Mutating an antibody Fv against a BolA family transcriptional regulator

The target, a BolA family transcriptional regulator from Pseudomonadota: MKAVDIEARISAGLEGAQVSVETDDEHHYFVTVIWTGFEGMAPLARQRAVYATLGDAFATGAVHALALKTWTPDQAK

The starting Fv, numbered sequentially along each chain: VH: QVQLQQSGAELVKPGASVKLSCKASGYSFTKYVIQWVKQRPGQGLEWIGEIWPGLRLINYNQKFKGKATLTVDTSSSTAYMQLSSLTSEDSAVYYCANLEDDSEYWGQGTTLTVSS VL: DVVMTQTPLSLPVSLGDQASISCRSSQSLSFFDDDTFLHWYLQKPGQSPKLLIYKVSDRASGVPDRFSGSGSGTDFTLKISRVEAEDLGVYFCSQYLMGLYTFGGGTKLEIK

Modelled complex:
Amino acid sequence: MKAVDIEARISAGLEGAQVSVETDDEHHYFVTVIWTGFEGMAPLARQRAVYATLGDAFATGAVHALALKTWTPDQAK
Amino acid sequence: QVQLQQSGAELVKPGASVKLSCKASGYSFTKYVIQWVKQRPGQGLEWIGEIWPGLRLINYNQKFKGKATLTVDTSSSTAYMQLSSLTSEDSAVYYCANLEDDSEYWGQGTTLTVSS
Amino acid sequence: DVVMTQTPLSLPVSLGDQASISCRSSQSLSFFDDDTFLHWYLQKPGQSPKLLIYKVSDRASGVPDRFSGSGSGTDFTLKISRVEAEDLGVYFCSQYLMGLYTFGGGTKLEIK
Repeated sequence: MKAVDIEARISAGLEGAQVSVETDDEHHYFVTVIWTGFEGMAPLARQRAVYATLGDAFATGAVHALALKTWTPDQAK
Repeated sequence: QVQLQQSGAELVKPGASVKLSCKASGYSFTKYVIQWVKQRPGQGLEWIGEIWPGLRLINYNQKFKGKATLTVDTSSSTAYMQLSSLTSEDSAVYYCANLEDDSEYWGQGTTLTVSS
Repeated sequence: DVVMTQTPLSLPVSLGDQASISCRSSQSLSFFDDDTFLHWYLQKPGQSPKLLIYKVSDRASGVPDRFSGSGSGTDFTLKISRVEAEDLGVYFCSQYLMGLYTFGGGTKLEIK
């Protein structure tokens, strides 16, 4: 799965999020999501929200592994 | 105070469908997730999936795709799970839940019995 | 998918004993510097599960300090230093990794 496709899915599901996706092999990804909607969310809830935008990508193997950072804008400063 | 109130026990015939409900109170319904978990007698727990009312996202355990359908009615703060093509393997207690990393809320469970 | 294997299936004890319950995952739950979402629950008959330990070792609010969790990678342990009658029931571990919750098969803590 291409980095731009992952970015597009996350951006579509989390409206207004700033998304950065890096990969060397289109199989393992480093993702940073900066989003005001994370305010008041615990760390696990933030990860679940991002994973929910990817649908069945893990079940189908389109994405093998994803290292994820989830920040509010204040946390990203 | 967060509460998840589930609908009452169901007795249904094989091949039918059933729709279970989970009414949420004590928090903003559109801000949080509702998750569904299956527990067969004497067995462990199985995560069915989750629905995000505010994000309009649904994530299913692949095992339950085609079996379970998750919906919400935001006007009544109620989540629903429809189970289709029922068999005896679907006889279980079903929980709705909000599973967080430092606090979790569980409904009381709904017993479904599929019997001919 | 991640498979969670719990041992023992049944753990008979006397009140006041130490109890130890093991949970093993089919793959490492350690992932860079992210939290490890390995949780422990107690379920009493006729009740929904209740959270005891989250993120391997952190006690949920109101959980006595006789409960402790430890582990890393694939191997995790719940310990009860002095079993009391209120501790009897079925214990489950759970994990969340890459969009999926998976639960262990349970350990019944019961009187000898």

All structures and binding effects described here are computed, not measured.

1. What does light D33E/L97I do? Neither Asp33 in CDR-L1 nor Leu97 in CDR-L3 has a steady target contact. Predicted binding is essentially unchanged, and the starting design remains the parent. The new side chains also lack steady contacts, which may be why these conservative swaps matter little.

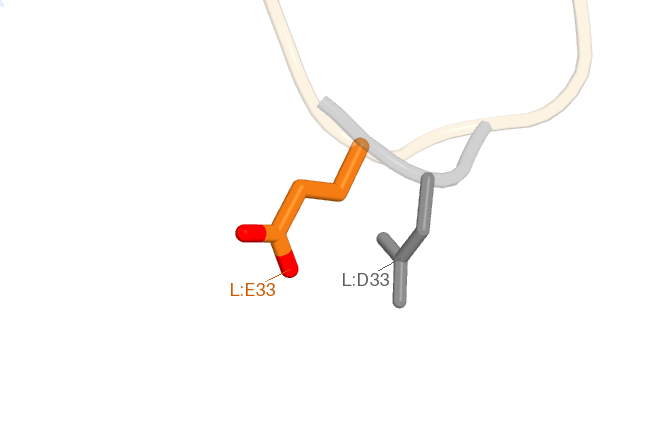
Light D33E, with no target residue near enough to draw; close-ups show old side chains gray, new ones orange and target residues blue. The close-ups each come from a single predicted structure, whose polar contacts are dashed; some don't hold up in repeat predictions, and the text doesn't count them.

2. How does heavy L57G/D101G fare? Leu57 in CDR-H2 rests against target Ala52 and Thr53, while Asp101 in CDR-H3 contacts target Ala42 and Leu44, hydrogen-bonding to the Leu44 backbone. The variant is predicted to impair binding and is dropped. No reliable complex emerges; glycine probably sacrifices these contacts and loosens the loops.

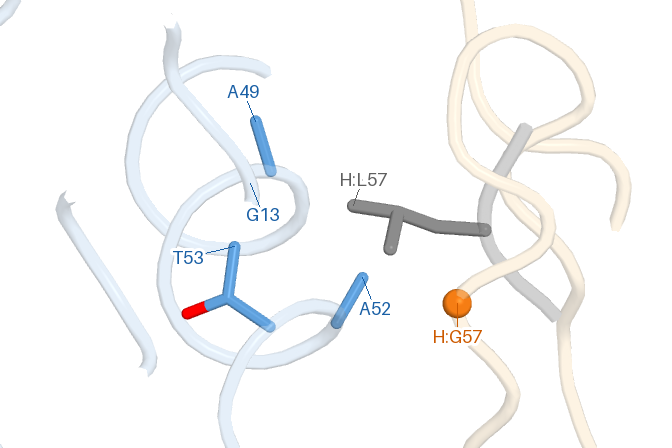
Heavy L57G with target Gly13, Ala49, Ala52 and Thr53.

3. What follows from heavy E50F/D101I? Glu50 in CDR-H2 forms a salt bridge with target Arg48, and Asp101 bonds to the target's Leu44 backbone. The calculation strongly disfavors this variant, so the parent stays. Its placement on the target is uncertain, but neither hydrophobic replacement could make those polar interactions.

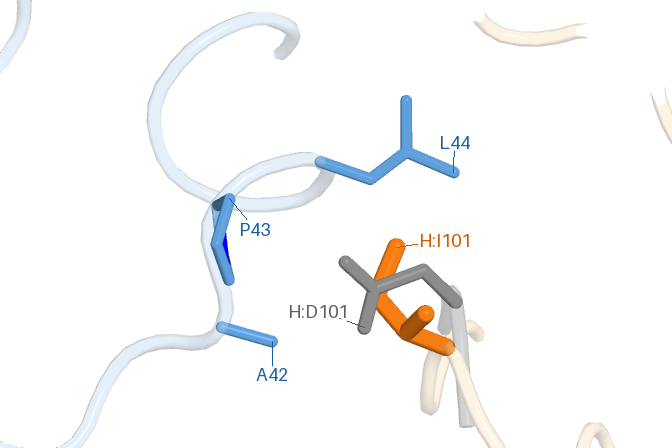
Heavy D101I with target Ala42, Pro43 and Leu44.

4. What about heavy E50Y/light F32R? Glu50 pairs with target Arg48, and Phe32 in CDR-L1 lies against the target's strand residues Phe30 and Ala67. The predicted effect is negative, and the variant is discarded. With no dependable model, the cause is open: tyrosine lacks the charge to match Arg48, and arginine may suit the nonpolar patch poorly.

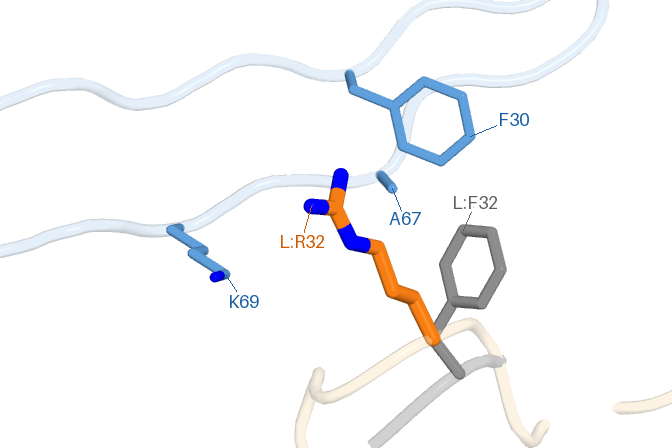
Light F32R with target Phe30, Ala67 and Lys69.

5. What happens with light F32W alone? Here too, the mutation replaces the ring touching target Phe30 and Ala67. Binding is expected to stay about the same, and the parent is retained. Tryptophan keeps those contacts and reaches target Lys69, suggesting that the site accepts a larger aromatic without rewarding it.

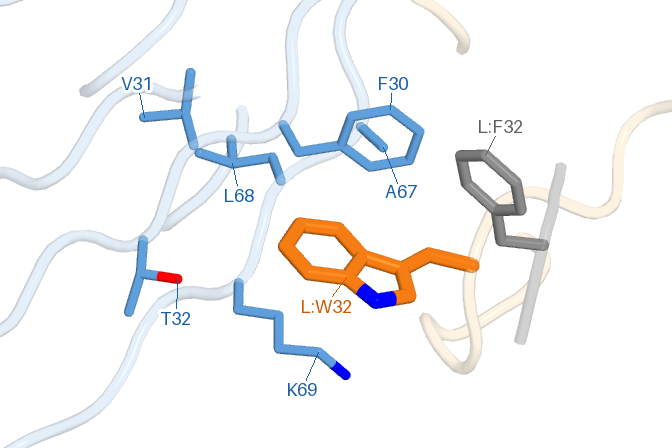
Light F32W with target Phe30, Ala67, Lys69 and their neighbors.

6. How is heavy E50R/L99F judged? Both original residues engage target Arg48, Glu50 by its salt bridge and Leu99 in CDR-H3 by a backbone hydrogen bond. The variant is expected to be a much weaker binder and is set aside. It cannot be placed reliably. Repulsion between heavy Arg50 and target Arg48 is plausible, though phenylalanine's bulk may contribute.

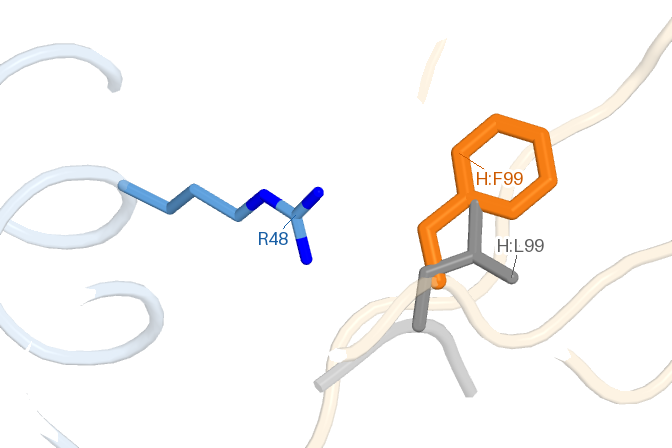
Heavy L99F with target Arg48.

7. What comes of heavy E100D? Glu100 in CDR-H3 makes another salt bridge with target Arg48. The mutation is predicted to improve binding, and this variant becomes the parent. Asp100 trades that bridge for a hydrogen bond to the backbone of target Ala45. The shorter acid probably fits the start of this helix, where exposed backbone NH groups welcome a carboxylate.

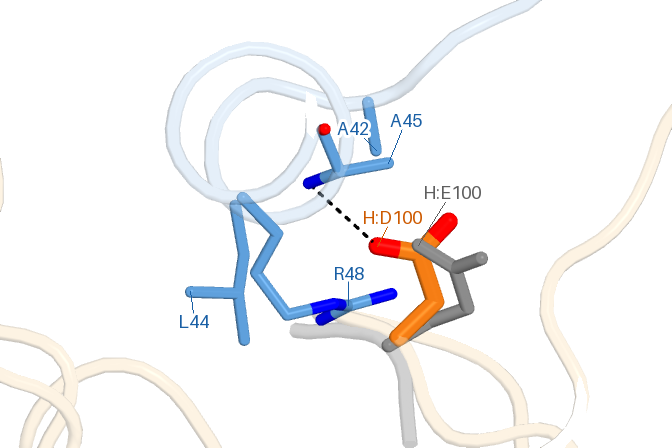
Heavy E100D with target Ala42, Leu44, Ala45 and Arg48.

8. What is the effect of light V56Y/Y96F? Val56 in CDR-L2 has no steady target contact, whereas Tyr96 in CDR-L3 sits against target Leu44, Arg48 and Tyr51. The calculation favors the pair, and both mutations carry forward. Phe96 adds target Gln47 to those contacts, Tyr56 makes no steady contact, and light Met98 loses target Ala65. Shedding the hydroxyl may seat the ring better, but neither mutation is tested alone.

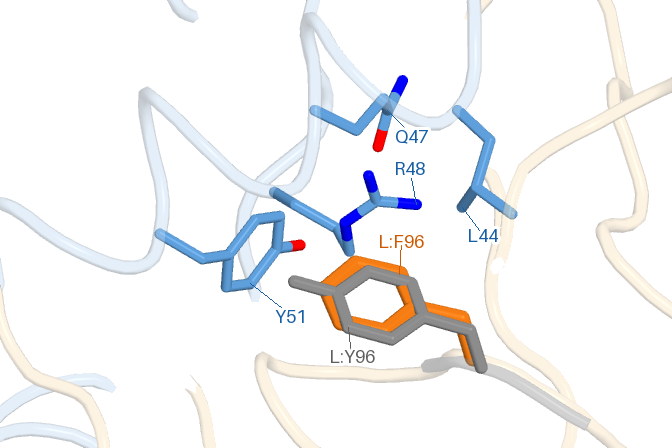
Light Y96F with target Leu44, Gln47, Arg48 and Tyr51.

9. Where does heavy N98L/light L29K lead? Asn98 in CDR-H3 only grazes target Arg48, and Leu29 in CDR-L1 has no steady target contact. The predicted effect is negative, so the parent stands. Neither replacement engages the target steadily. The contacts explain little here; the original residues may help shape their loops.

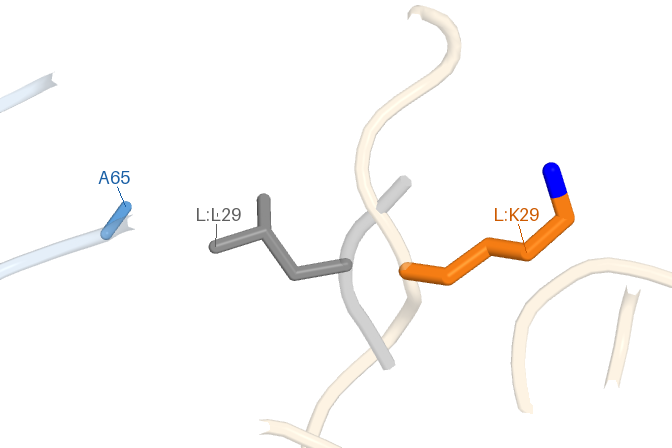
Light L29K with target Ala65.

10. What does heavy K31N/D100T change? Lys31 in CDR-H1 has no steady target contact in this parent, while Asp100 bonds to the target's Ala45 backbone. The calculation disfavors the variant, which is not kept. Asn31 makes no steady contact, and Thr100 merely brushes target Arg48. Losing the backbone bond is a likely cost.

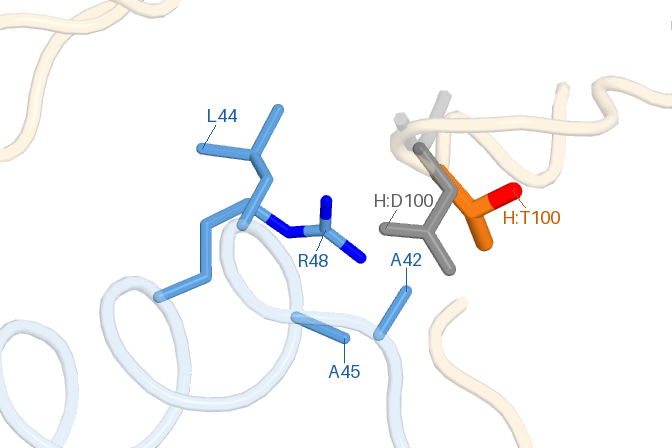
Heavy D100T with target Ala42, Leu44, Ala45 and Arg48.

11. How does heavy E50K/light F37Y compare? Glu50 lies against target Arg48 and pairs with its charge; Phe37 in CDR-L1 covers target Pro43, Leu44 and Gln47. Binding is predicted to be severely impaired, and the parent stays. No trustworthy complex is obtained. Charge reversal beside Arg48 is the likelier cause, although the added hydroxyl is not tested separately.

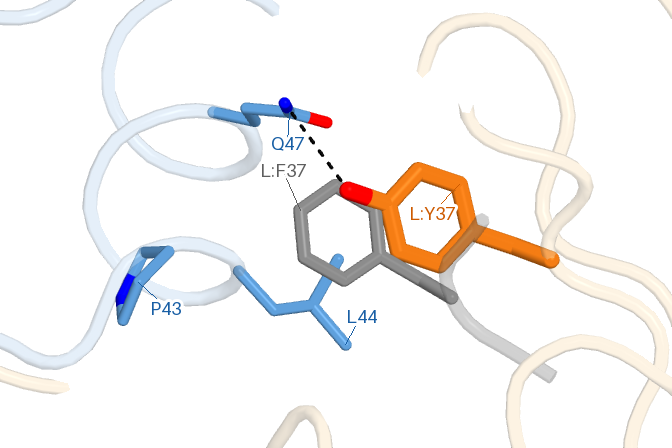
Light F37Y with target Pro43, Leu44 and Gln47.

12. What results from heavy L57H/N59H? In CDR-H2, Leu57 contacts target Ala52 and Thr53, and Asn59 also meets Ala52. A far weaker binder is expected, so neither mutation is kept. The binding geometry is unresolved, but rigid, polar rings may fit poorly against these small helix residues.

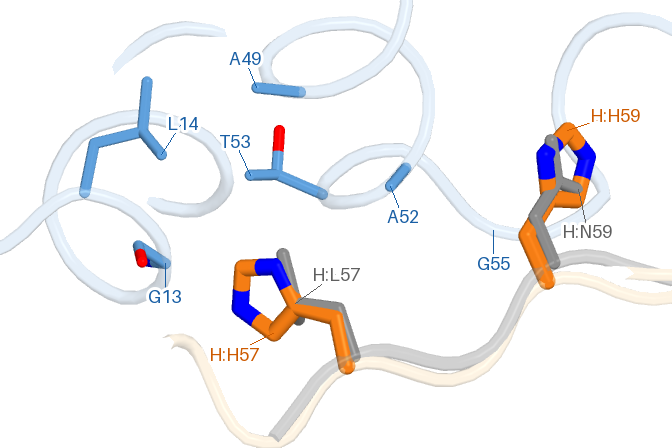
Heavy L57H/N59H with target Ala49, Ala52, Thr53 and nearby residues.

13. What about heavy L99R/light F37M? Leu99 makes a backbone hydrogen bond to target Arg48, and Phe37 covers target Pro43, Leu44 and Gln47. The pair is predicted to impair binding and is dropped. Arg99 preserves the bond, while Met37 exchanges Pro43 for Arg48. Despite gains elsewhere, heavy Glu50 loses its salt bridge and light Phe96 loses target Leu44 and Gln47, suggesting a disturbed interface center.

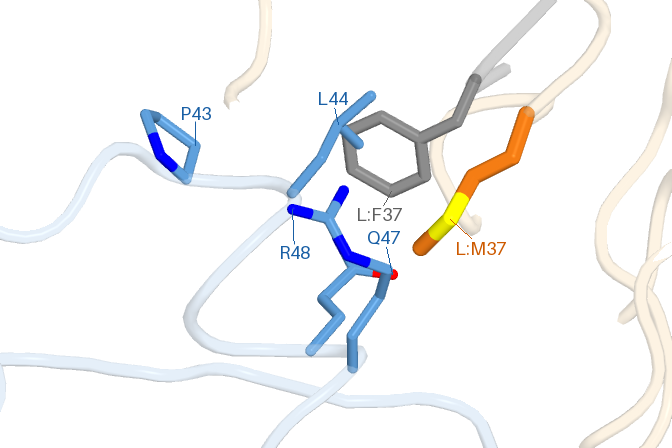
Light F37M with target Pro43, Leu44, Gln47 and Arg48.

14. How does heavy D100S/light F96L perform? Asp100 holds the target's Ala45 backbone, and Phe96 spans target Leu44, Gln47, Arg48 and Tyr51. The calculation disfavors this variant, leaving the parent in place. Ser100 only skims target Ala42 and Leu44, Leu96 retains just Leu44, and heavy Leu99 loses its bond to Arg48. Peripheral gains apparently cannot offset these losses.

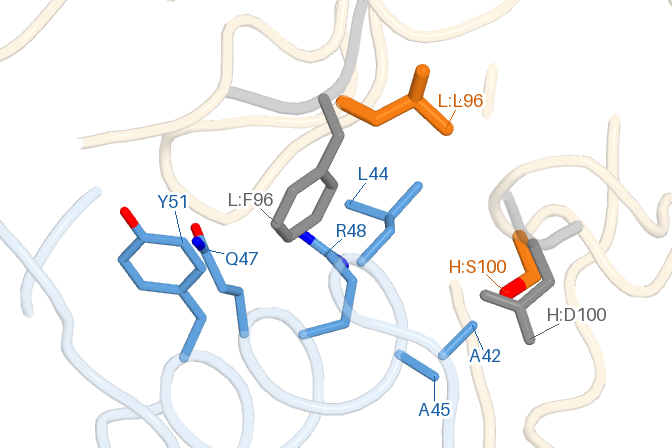
Heavy D100S/light F96L with target Ala42, Leu44, Ala45, Gln47, Arg48 and Tyr51.

15. What happens with light F32W/Y101D? In this parent, Phe32 touches target Phe30, Ala67, Leu68 and Lys69, while Tyr101 in CDR-L3 lies against target Arg48 and hydrogen-bonds to it. The variant is expected to be a stronger binder and becomes the parent. Trp32 keeps its predecessor's contacts except Leu68, and light Asp101 forms a salt bridge with Arg48. That charge pair probably drives the gain, since F32W alone makes little difference in an earlier parent.

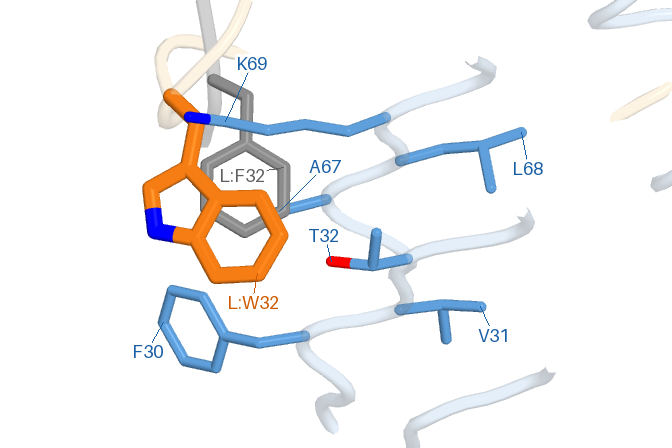
Light F32W with target Phe30, Ala67, Lys69 and adjacent residues.

16. What does heavy V33I/D100E do? Val33 in CDR-H1 lightly touches target Arg48, and Asp100 bonds to the target's Ala45 backbone. The predicted effect is negative, and the parent is retained. Ile33 meets Arg48 more fully, but Glu100 only brushes target Ala42 and Leu44. Heavy Leu55 and light Phe31 also lose contacts. The longer acid probably misses the backbone site, consistent with variant 7, though Ile33 may contribute.

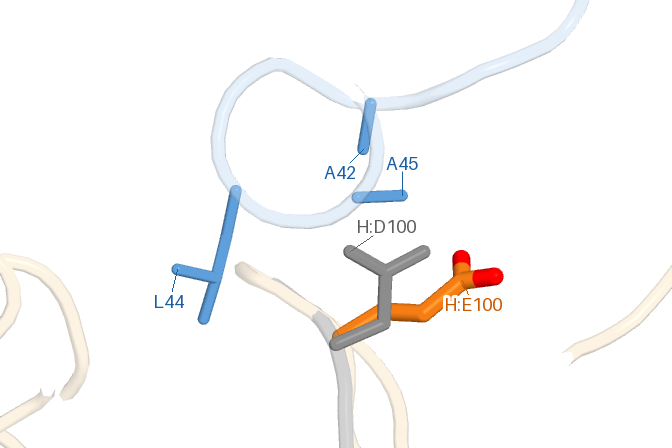
Heavy D100E with target Ala42, Leu44 and Ala45.

The best design is variant 15, carrying heavy E100D and light F32W/V56Y/Y96F/Y101D. It is predicted to bind far better than the starting design, with a confidently modelled interface.

Final sequence: VH: QVQLQQSGAELVKPGASVKLSCKASGYSFTKYVIQWVKQRPGQGLEWIGEIWPGLRLINYNQKFKGKATLTVDTSSSTAYMQLSSLTSEDSAVYYCANLDDDSEYWGQGTTLTVSS VL: DVVMTQTPLSLPVSLGDQASISCRSSQSLSFWDDDTFLHWYLQKPGQSPKLLIYKYSDRASGVPDRFSGSGSGTDFTLKISRVEAEDLGVYFCSQFLMGLDTFGGGTKLEIK

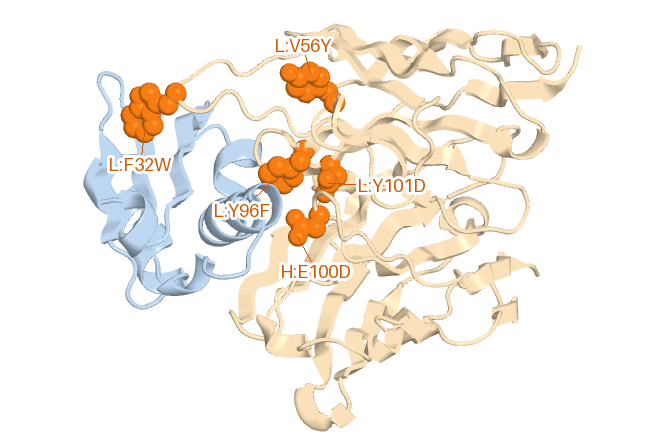
The final complex, with the target pale blue, the binder pale orange and side chains that differ from the start as orange spheres.

The predictions favor a binder built around target Arg48, with acids at heavy 50 and light 101 and a backbone hydrogen bond from heavy 99. At the start of the same target helix, they favor aspartates at heavy 100 and 101, bonding to the Ala45 and Leu44 backbone.

Nonpolar side chains carry much of the rest. The preferred design has phenylalanines at light 37 and 96 around target Leu44, heavy Trp52 beside target Arg48 and Ala49, and heavy Leu57 against target Ala52 and Thr53. Over the target's strands, light 32 takes phenylalanine or tryptophan about equally well.

The calculations disfavor variants that put an aromatic or basic residue at heavy 50, replace either heavy aspartate or Leu57, or remove the rings at light 32, 37 or 96. Most of these mutations are tested only in pairs, so their individual costs remain uncertain.